The target is a DUF736 domain-containing protein.

Target sequence: MPQIGQFTRQDTGFAGKLETFTLFRDVVIVPAEPSDAVNAPDYRVHASDDGKAEAGPEIGAGWKRTGERAGEYVAVLIDDPALSQPIRANLFRDDDAGNAWSLHWSRPRDRAVKD

Starting minibinder: HLSRPEFIMFQIAVMSMLRRSGASPEAVREIRRQARERFERSGDEEAIVRFLAEKAAAYGEAVLARIERSFGRYGPRMRRLMERLAELLRERLA

All structures and effects described here come from a computational model and, however plausible, have not been checked by experiment.

## Variant 1: positions 11 and 13

Gln11→Leu and Ala13→Val alter the binder's first helix. Gln11 rests against target Ala55, while Ala13 has no steady partner. The modelled interaction gets stronger, and this variant becomes the current lead. Leu11 only grazes target Ala55, and Val13 target Val30. Added nonpolar surface may suit these small hydrophobic residues, but such light contacts explain little.

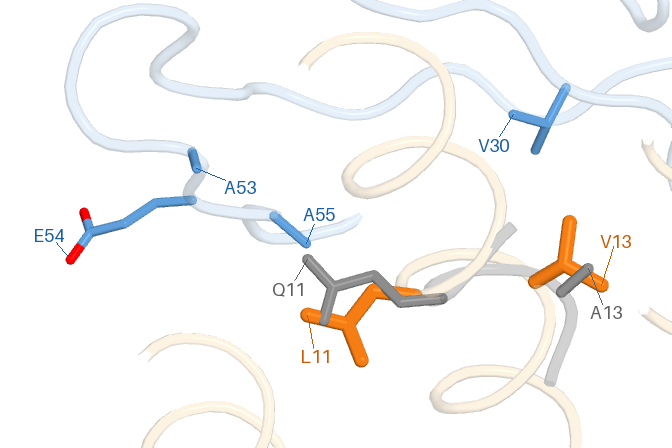
Gln11→Leu and Ala13→Val near target Val30 and Ala55, with old side chains gray, new ones orange and target residues blue. Here and below, any dashes link polar atoms that lie close in one sampled model; the text counts only contacts that most of the models share.

## Variant 2: positions 8 and 66

The replacements are Ile8→Val and Arg66→Leu. Ile8 lies against target Val28 and Ala53 through Ala55; Arg66, in helix 4, forms a salt bridge with target Glu33. The variant underperforms in silico. The shorter Val8 no longer reaches target Val28, and Leu66 has no steady contact. Either loss could be responsible.

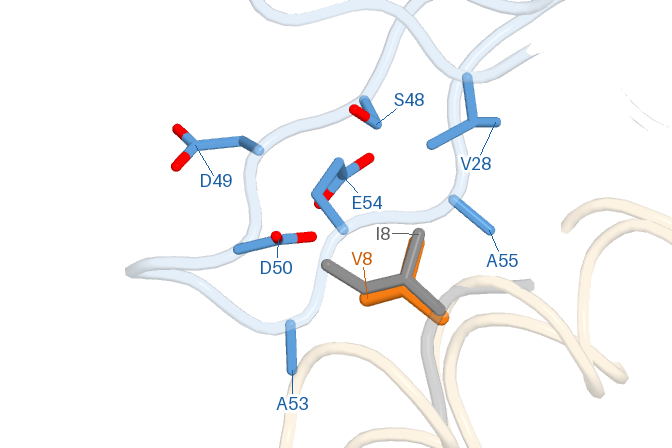
Ile8→Val beside target Val28, Ala53 and Ala55.

## Variant 3: positions 12, 20 and 38

This variant combines Ile12→Phe, Arg20→Lys and Arg38→Glu. Ile12 nestles against target Val30, His46 and Ala55, Arg20 sits near the like-charged target Arg44, and Arg38 has no lasting contact. The modelled interface deteriorates sharply, and no reliable binding arrangement emerges. A rigid ring may fit poorly in Ile12's place, though the three effects cannot be separated.

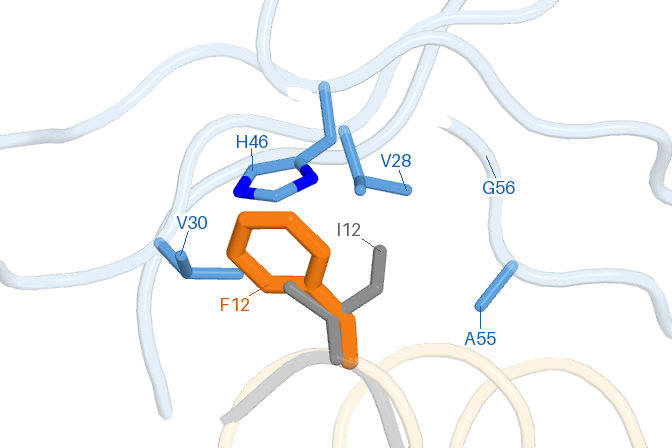
Ile12→Phe, overlaid on the earlier design's pose, near target Val30, His46 and Ala55.

## Variant 4: positions 36 and 75

Next come Arg36→Tyr and Gly75→Lys. Arg36, in helix 2, pairs with target Glu54 and hydrogen-bonds to the backbone of target Lys52. Gly75, in a loop, bonds through its backbone to target Thr12. The combination is predicted to be severely damaging, and the model cannot place the binder with confidence. Tyrosine cannot form the salt bridge, and the loop may need glycine's conformational freedom.

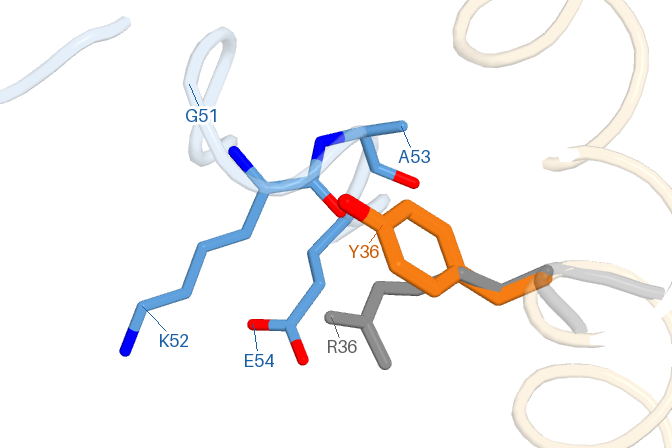
Arg36→Tyr, overlaid on the earlier design's pose, beside target Lys52 and Glu54.

## Variant 5: positions 8, 39 and 66

Here Ile8→Val accompanies Phe39→Ile and Arg66→Tyr. Ile8 touches target Val28 and Ala53 through Ala55, Phe39 covers target Ala53, and Arg66 pairs with target Glu33. The modelled interaction gets weaker. Val8 loses target Val28 and Glu54, Ile39 merely brushes Ala53, and Tyr66 meets Glu33 without a charge to offer. Thinner packing and the missing salt bridge are both plausible causes.

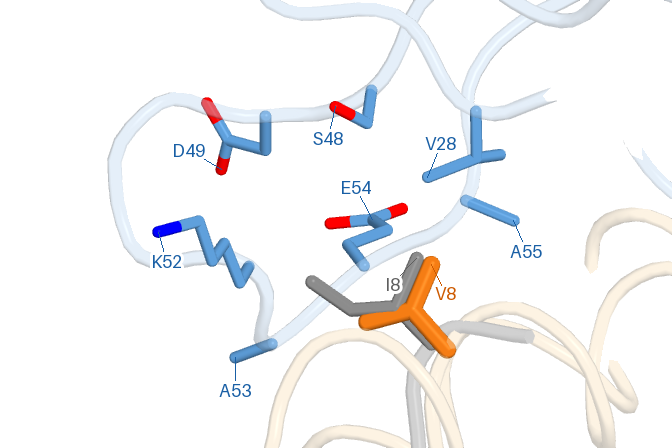
Ile8→Val among target Val28, Ala53, Glu54 and Ala55.

## Variant 6: positions 70 and 73

Ser70→Trp and Arg73→Met both fall in helix 4. Ser70 skims target Glu33 and Pro34; Arg73 leans on Pro34 and hydrogen-bonds to the backbone of target Ala32. In silico, the variant underperforms by a wide margin. Trp70 spreads across the target from Pro31 to Pro34, and Met73 touches both prolines but loses the hydrogen bond. Extra bulk apparently does not compensate, and may itself crowd this loop.

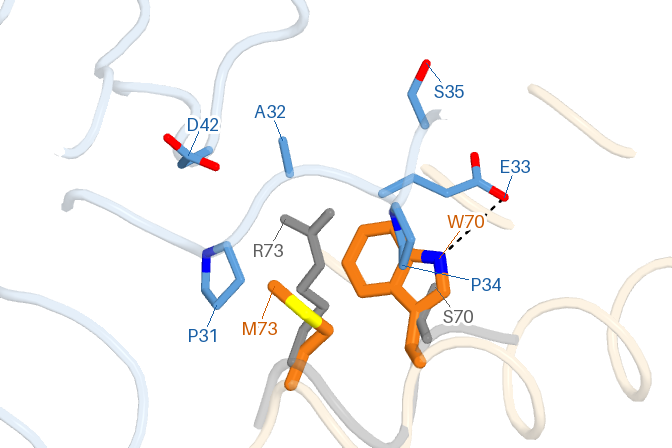
Ser70→Trp and Arg73→Met along the target loop from Pro31 to Ser35.

## Variant 7: positions 9 and 39

Met9→Gln is paired with Phe39→Tyr. Met9 contacts target Gln10, Val28 and Val30, and Phe39 contacts target Ala53. The pair is predicted to be tolerated, with no clear gain, so the current lead stays. Gln9 keeps methionine's partners and adds hydrogen bonds to the backbone of target Thr12 and Phe14; Tyr39 still covers Ala53. Similar shapes probably preserve the fit.

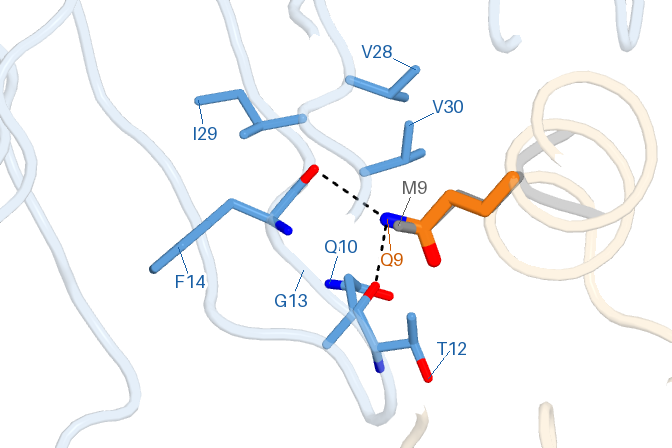
Met9→Gln near target Gln10, Thr12, Phe14 and Val30.

## Variant 8: positions 9 and 13

Met9→Leu and Val13→Glu sit a helical turn apart. Met9 meets target Gln10, Val28 and Val30, and Val13 lightly touches Val30. The modelled interface deteriorates badly, leaving the binder's position uncertain. A carboxylate beside a hydrophobic valine, on an already acidic target, could be costly, although leucine's branching may also matter.

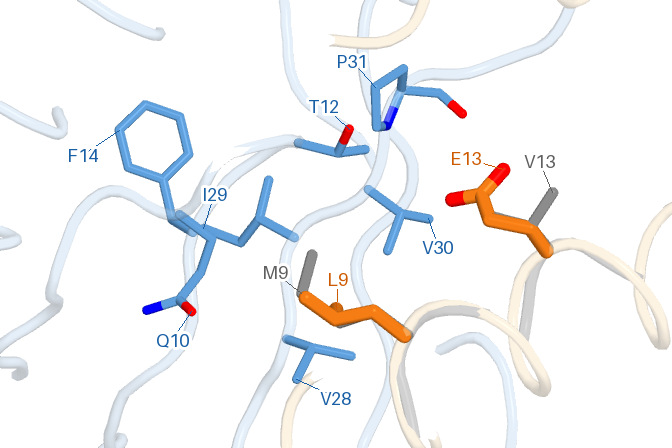
Met9→Leu and Val13→Glu, overlaid on the earlier design's pose, near target Val28 and Val30.

## Variant 9: positions 8 and 9

Ile8→Tyr and Met9→Thr change neighbours that share target Val28. Ile8 also touches target Ala53 through Ala55, and Met9 target Gln10 and Val30. These replacements are predicted to be damaging. Tyr8 finds no steady partner, and Thr9 makes only a hydrogen bond to target Gln10. The loss of hydrophobic packing probably outweighs that bond.

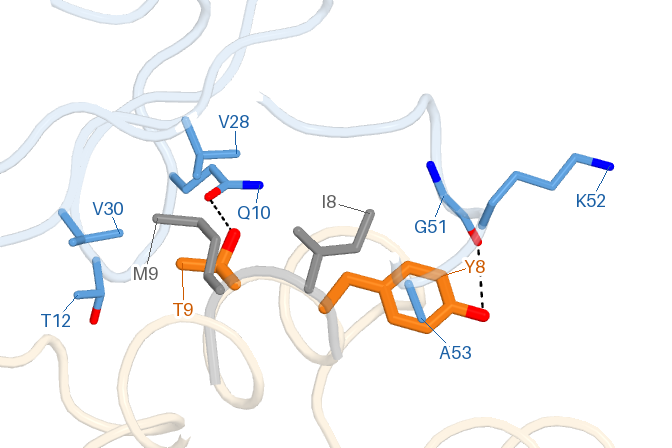
Ile8→Tyr and Met9→Thr near target Gln10, Val28 and Ala53.

## Variant 10: positions 9 and 58

Met9→Ala shortens the side chain touching target Gln10, Val28 and Val30, while Ala58→Pro changes a loop residue with no steady target contact. The variant outperforms the current lead in silico and takes its place. Ala9 only skims the two valines, but binder Val13 settles against target Val30, and binder Arg69 pairs with target Glu33. Pro58 makes no steady contact, though it might stiffen its loop. Neither replacement can be credited alone.

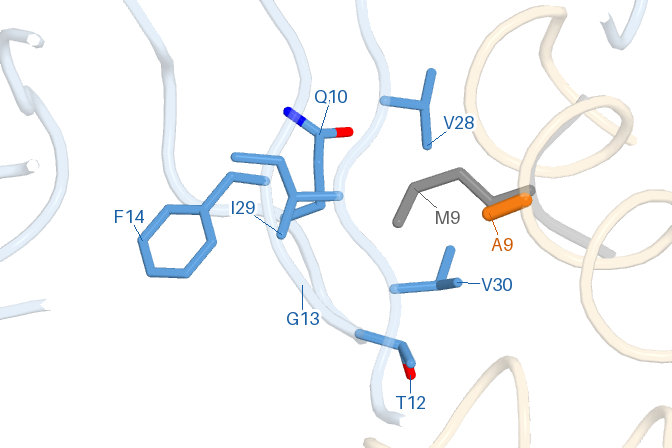
Met9→Ala near target Gln10, Val28 and Val30.

## Variant 11: positions 20 and 32

Arg20→Tyr and Arg32→Leu remove two positive charges. Arg20 lies near target Arg44, and Arg32 grazes target Ala55 and Gly56. The modelled interaction gets much weaker, with no dependable placement of the binder. The old contacts do not explain this; the arginines may help attract the acidic target or support the binder's fold.

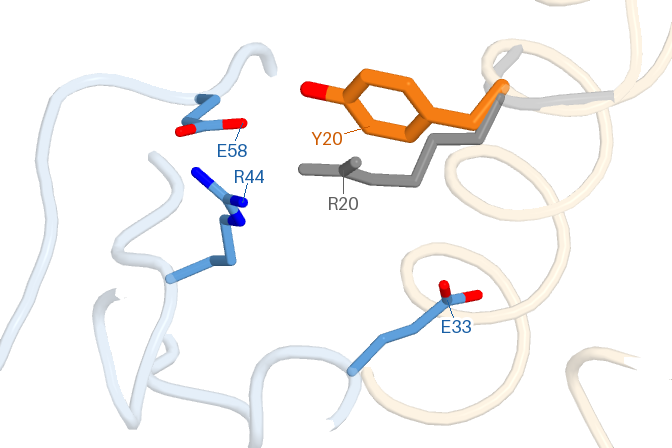
Arg20→Tyr, overlaid on the earlier design's pose, near target Glu33 and Arg44.

## Variant 12: positions 5, 9 and 17

Pro5→Ile, Ala9→Met and Met17→Lys run along helix 1. Pro5 brushes target Gln10 and Asp50, Ala9 brushes target Val28 and Val30, and Met17 has no steady partner. The modelled interface improves, making this the current lead. Ile5 rests on target Gln10 and Ala15, Met9 reaches target Gln10, Gly13 and both valines, and Lys17 forms a salt bridge with target Glu33. Fuller packing and charge pairing may both contribute.

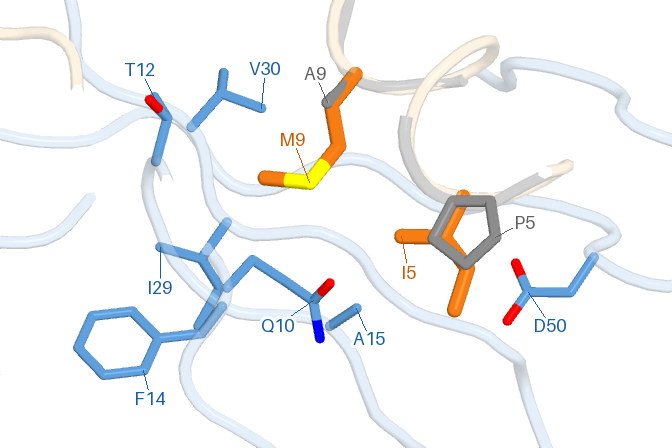
Pro5→Ile and Ala9→Met near target Gln10, Ala15 and Val30.

## Variant 13: positions 5, 12 and 75

This variant carries Ile5→Phe, Ile12→Tyr and Gly75→Ile. Ile5 touches target Gln10 and Ala15, Ile12 touches target Val30, His46 and Ala55, and Gly75 bonds to target Thr12. The set is predicted to be highly damaging, and no convincing complex forms. All three add bulk at existing contacts, so crowding or loop strain is a reasonable guess.

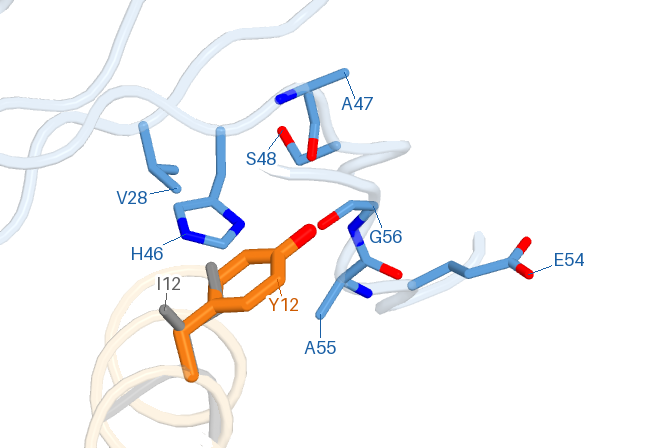
Ile12→Tyr, overlaid on the earlier design's pose, near target His46 and Ala55.

## Variant 14: positions 17 and 39

Lys17→Arg and Phe39→Trp each keep their chemical class. Lys17 pairs with target Glu33, and Phe39 lies on target Ala53. The variant underperforms in silico. Arg17 still touches Glu33, but the salt bridge passes to binder Arg20. Trp39 stays on Ala53, while nearby binder Arg36 loses its hydrogen bond to target Lys52. The larger side chains may disturb their neighbours.

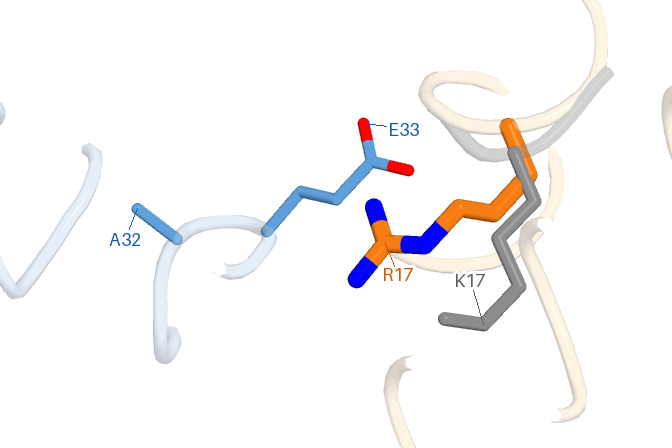
Lys17→Arg beside target Ala32 and Glu33.

## Variant 15: positions 5, 12 and 76

Ile5→Val and Ile12→Phe join Pro76→Asn. Ile5 contacts target Gln10 and Ala15, Ile12 contacts target Val30, His46 and Ala55, and Pro76, in helix 5, grazes target Asp11. The modelled interaction weakens greatly. Asn76 gains a backbone hydrogen bond to Asp11, but Val5 loses Ala15 and Phe12 loses Ala55. A ring at position 12 again looks like a poor fit, though it is not tested alone.

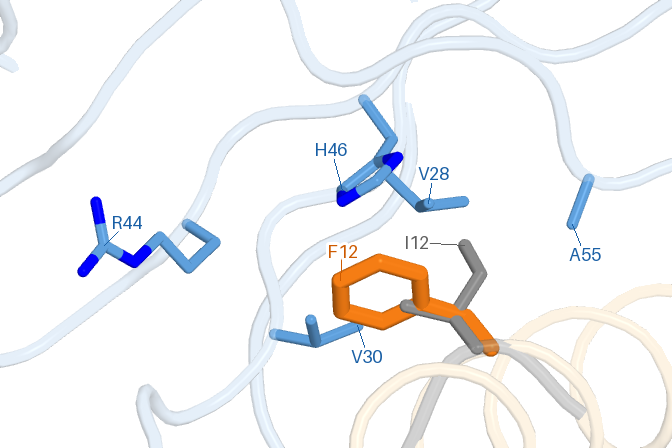
Ile12→Phe near target Val30, His46 and Ala55.

## Variant 16: positions 12 and 13

The replacements are Ile12→Leu and Val13→Phe. Ile12 sits against target Val30, His46 and Ala55; Val13 skims target Val30 and Glu33. The modelled interface deteriorates substantially. Leu12 keeps His46 and Ala55 but loses Val30, and Phe13 has no steady contact. Target Val30 thus loses two partners, suggesting that shape matters here as well as hydrophobicity.

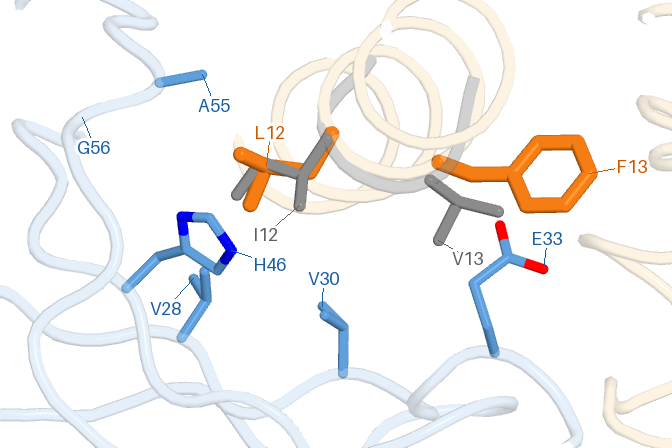
Ile12→Leu and Val13→Phe near target Val30, His46 and Ala55.

## What the predictions favor

The best design is variant 12, which far outperforms the starting binder in silico and has a confidently modelled interface. It carries Pro5→Ile, Gln11→Leu, Ala13→Val, Met17→Lys and Ala58→Pro, with Met9 restored.

Final sequence: HLSRIEFIMFLIVVMSKLRRSGASPEAVREIRRQARERFERSGDEEAIVRFLAEKAAPYGEAVLARIERSFGRYGPRMRRLMERLAELLRERLA

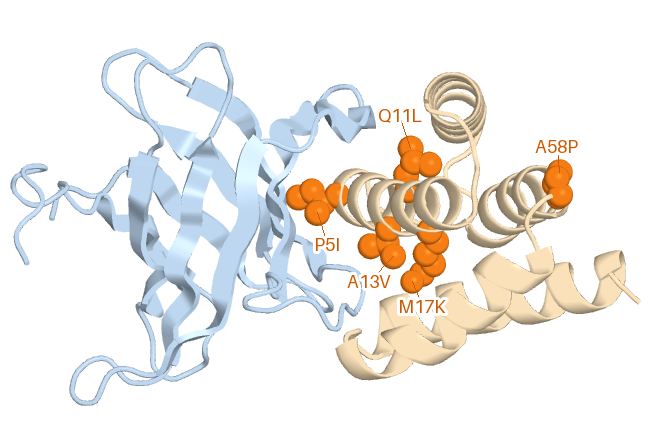
The final complex, with the target pale blue, the binder pale orange and side chains that differ from the start shown as orange spheres.

The predictions favor aliphatic side chains on helix 1, laid against the target's strands: Ile5 on target Gln10 and Ala15, Ile8 on target Val28 and Ala53 through Ala55, and Ile12 on target Val30, His46 and Ala55. Binder position 9 is more permissive, with methionine, glutamine and alanine all appearing in designs that hold up. Position 13 suits a small hydrophobic residue, and position 39 phenylalanine or tyrosine over target Ala53.

Around this core, the model favors positive side chains: Lys17 and Arg20 by target Glu33, Arg36 by target Lys52 and Glu54, and Arg73 bonding to target Ala32. Binder Gly75, Arg77 and Met78 add backbone hydrogen bonds to target Thr12 and Asp11.

Changes to avoid, on these predictions, include replacing Ile8, Ile12 or Gly75, putting an acid or a ring at position 13, and trading interface arginines for uncharged residues. Each appears only alongside other replacements, so the individual blame remains an inference.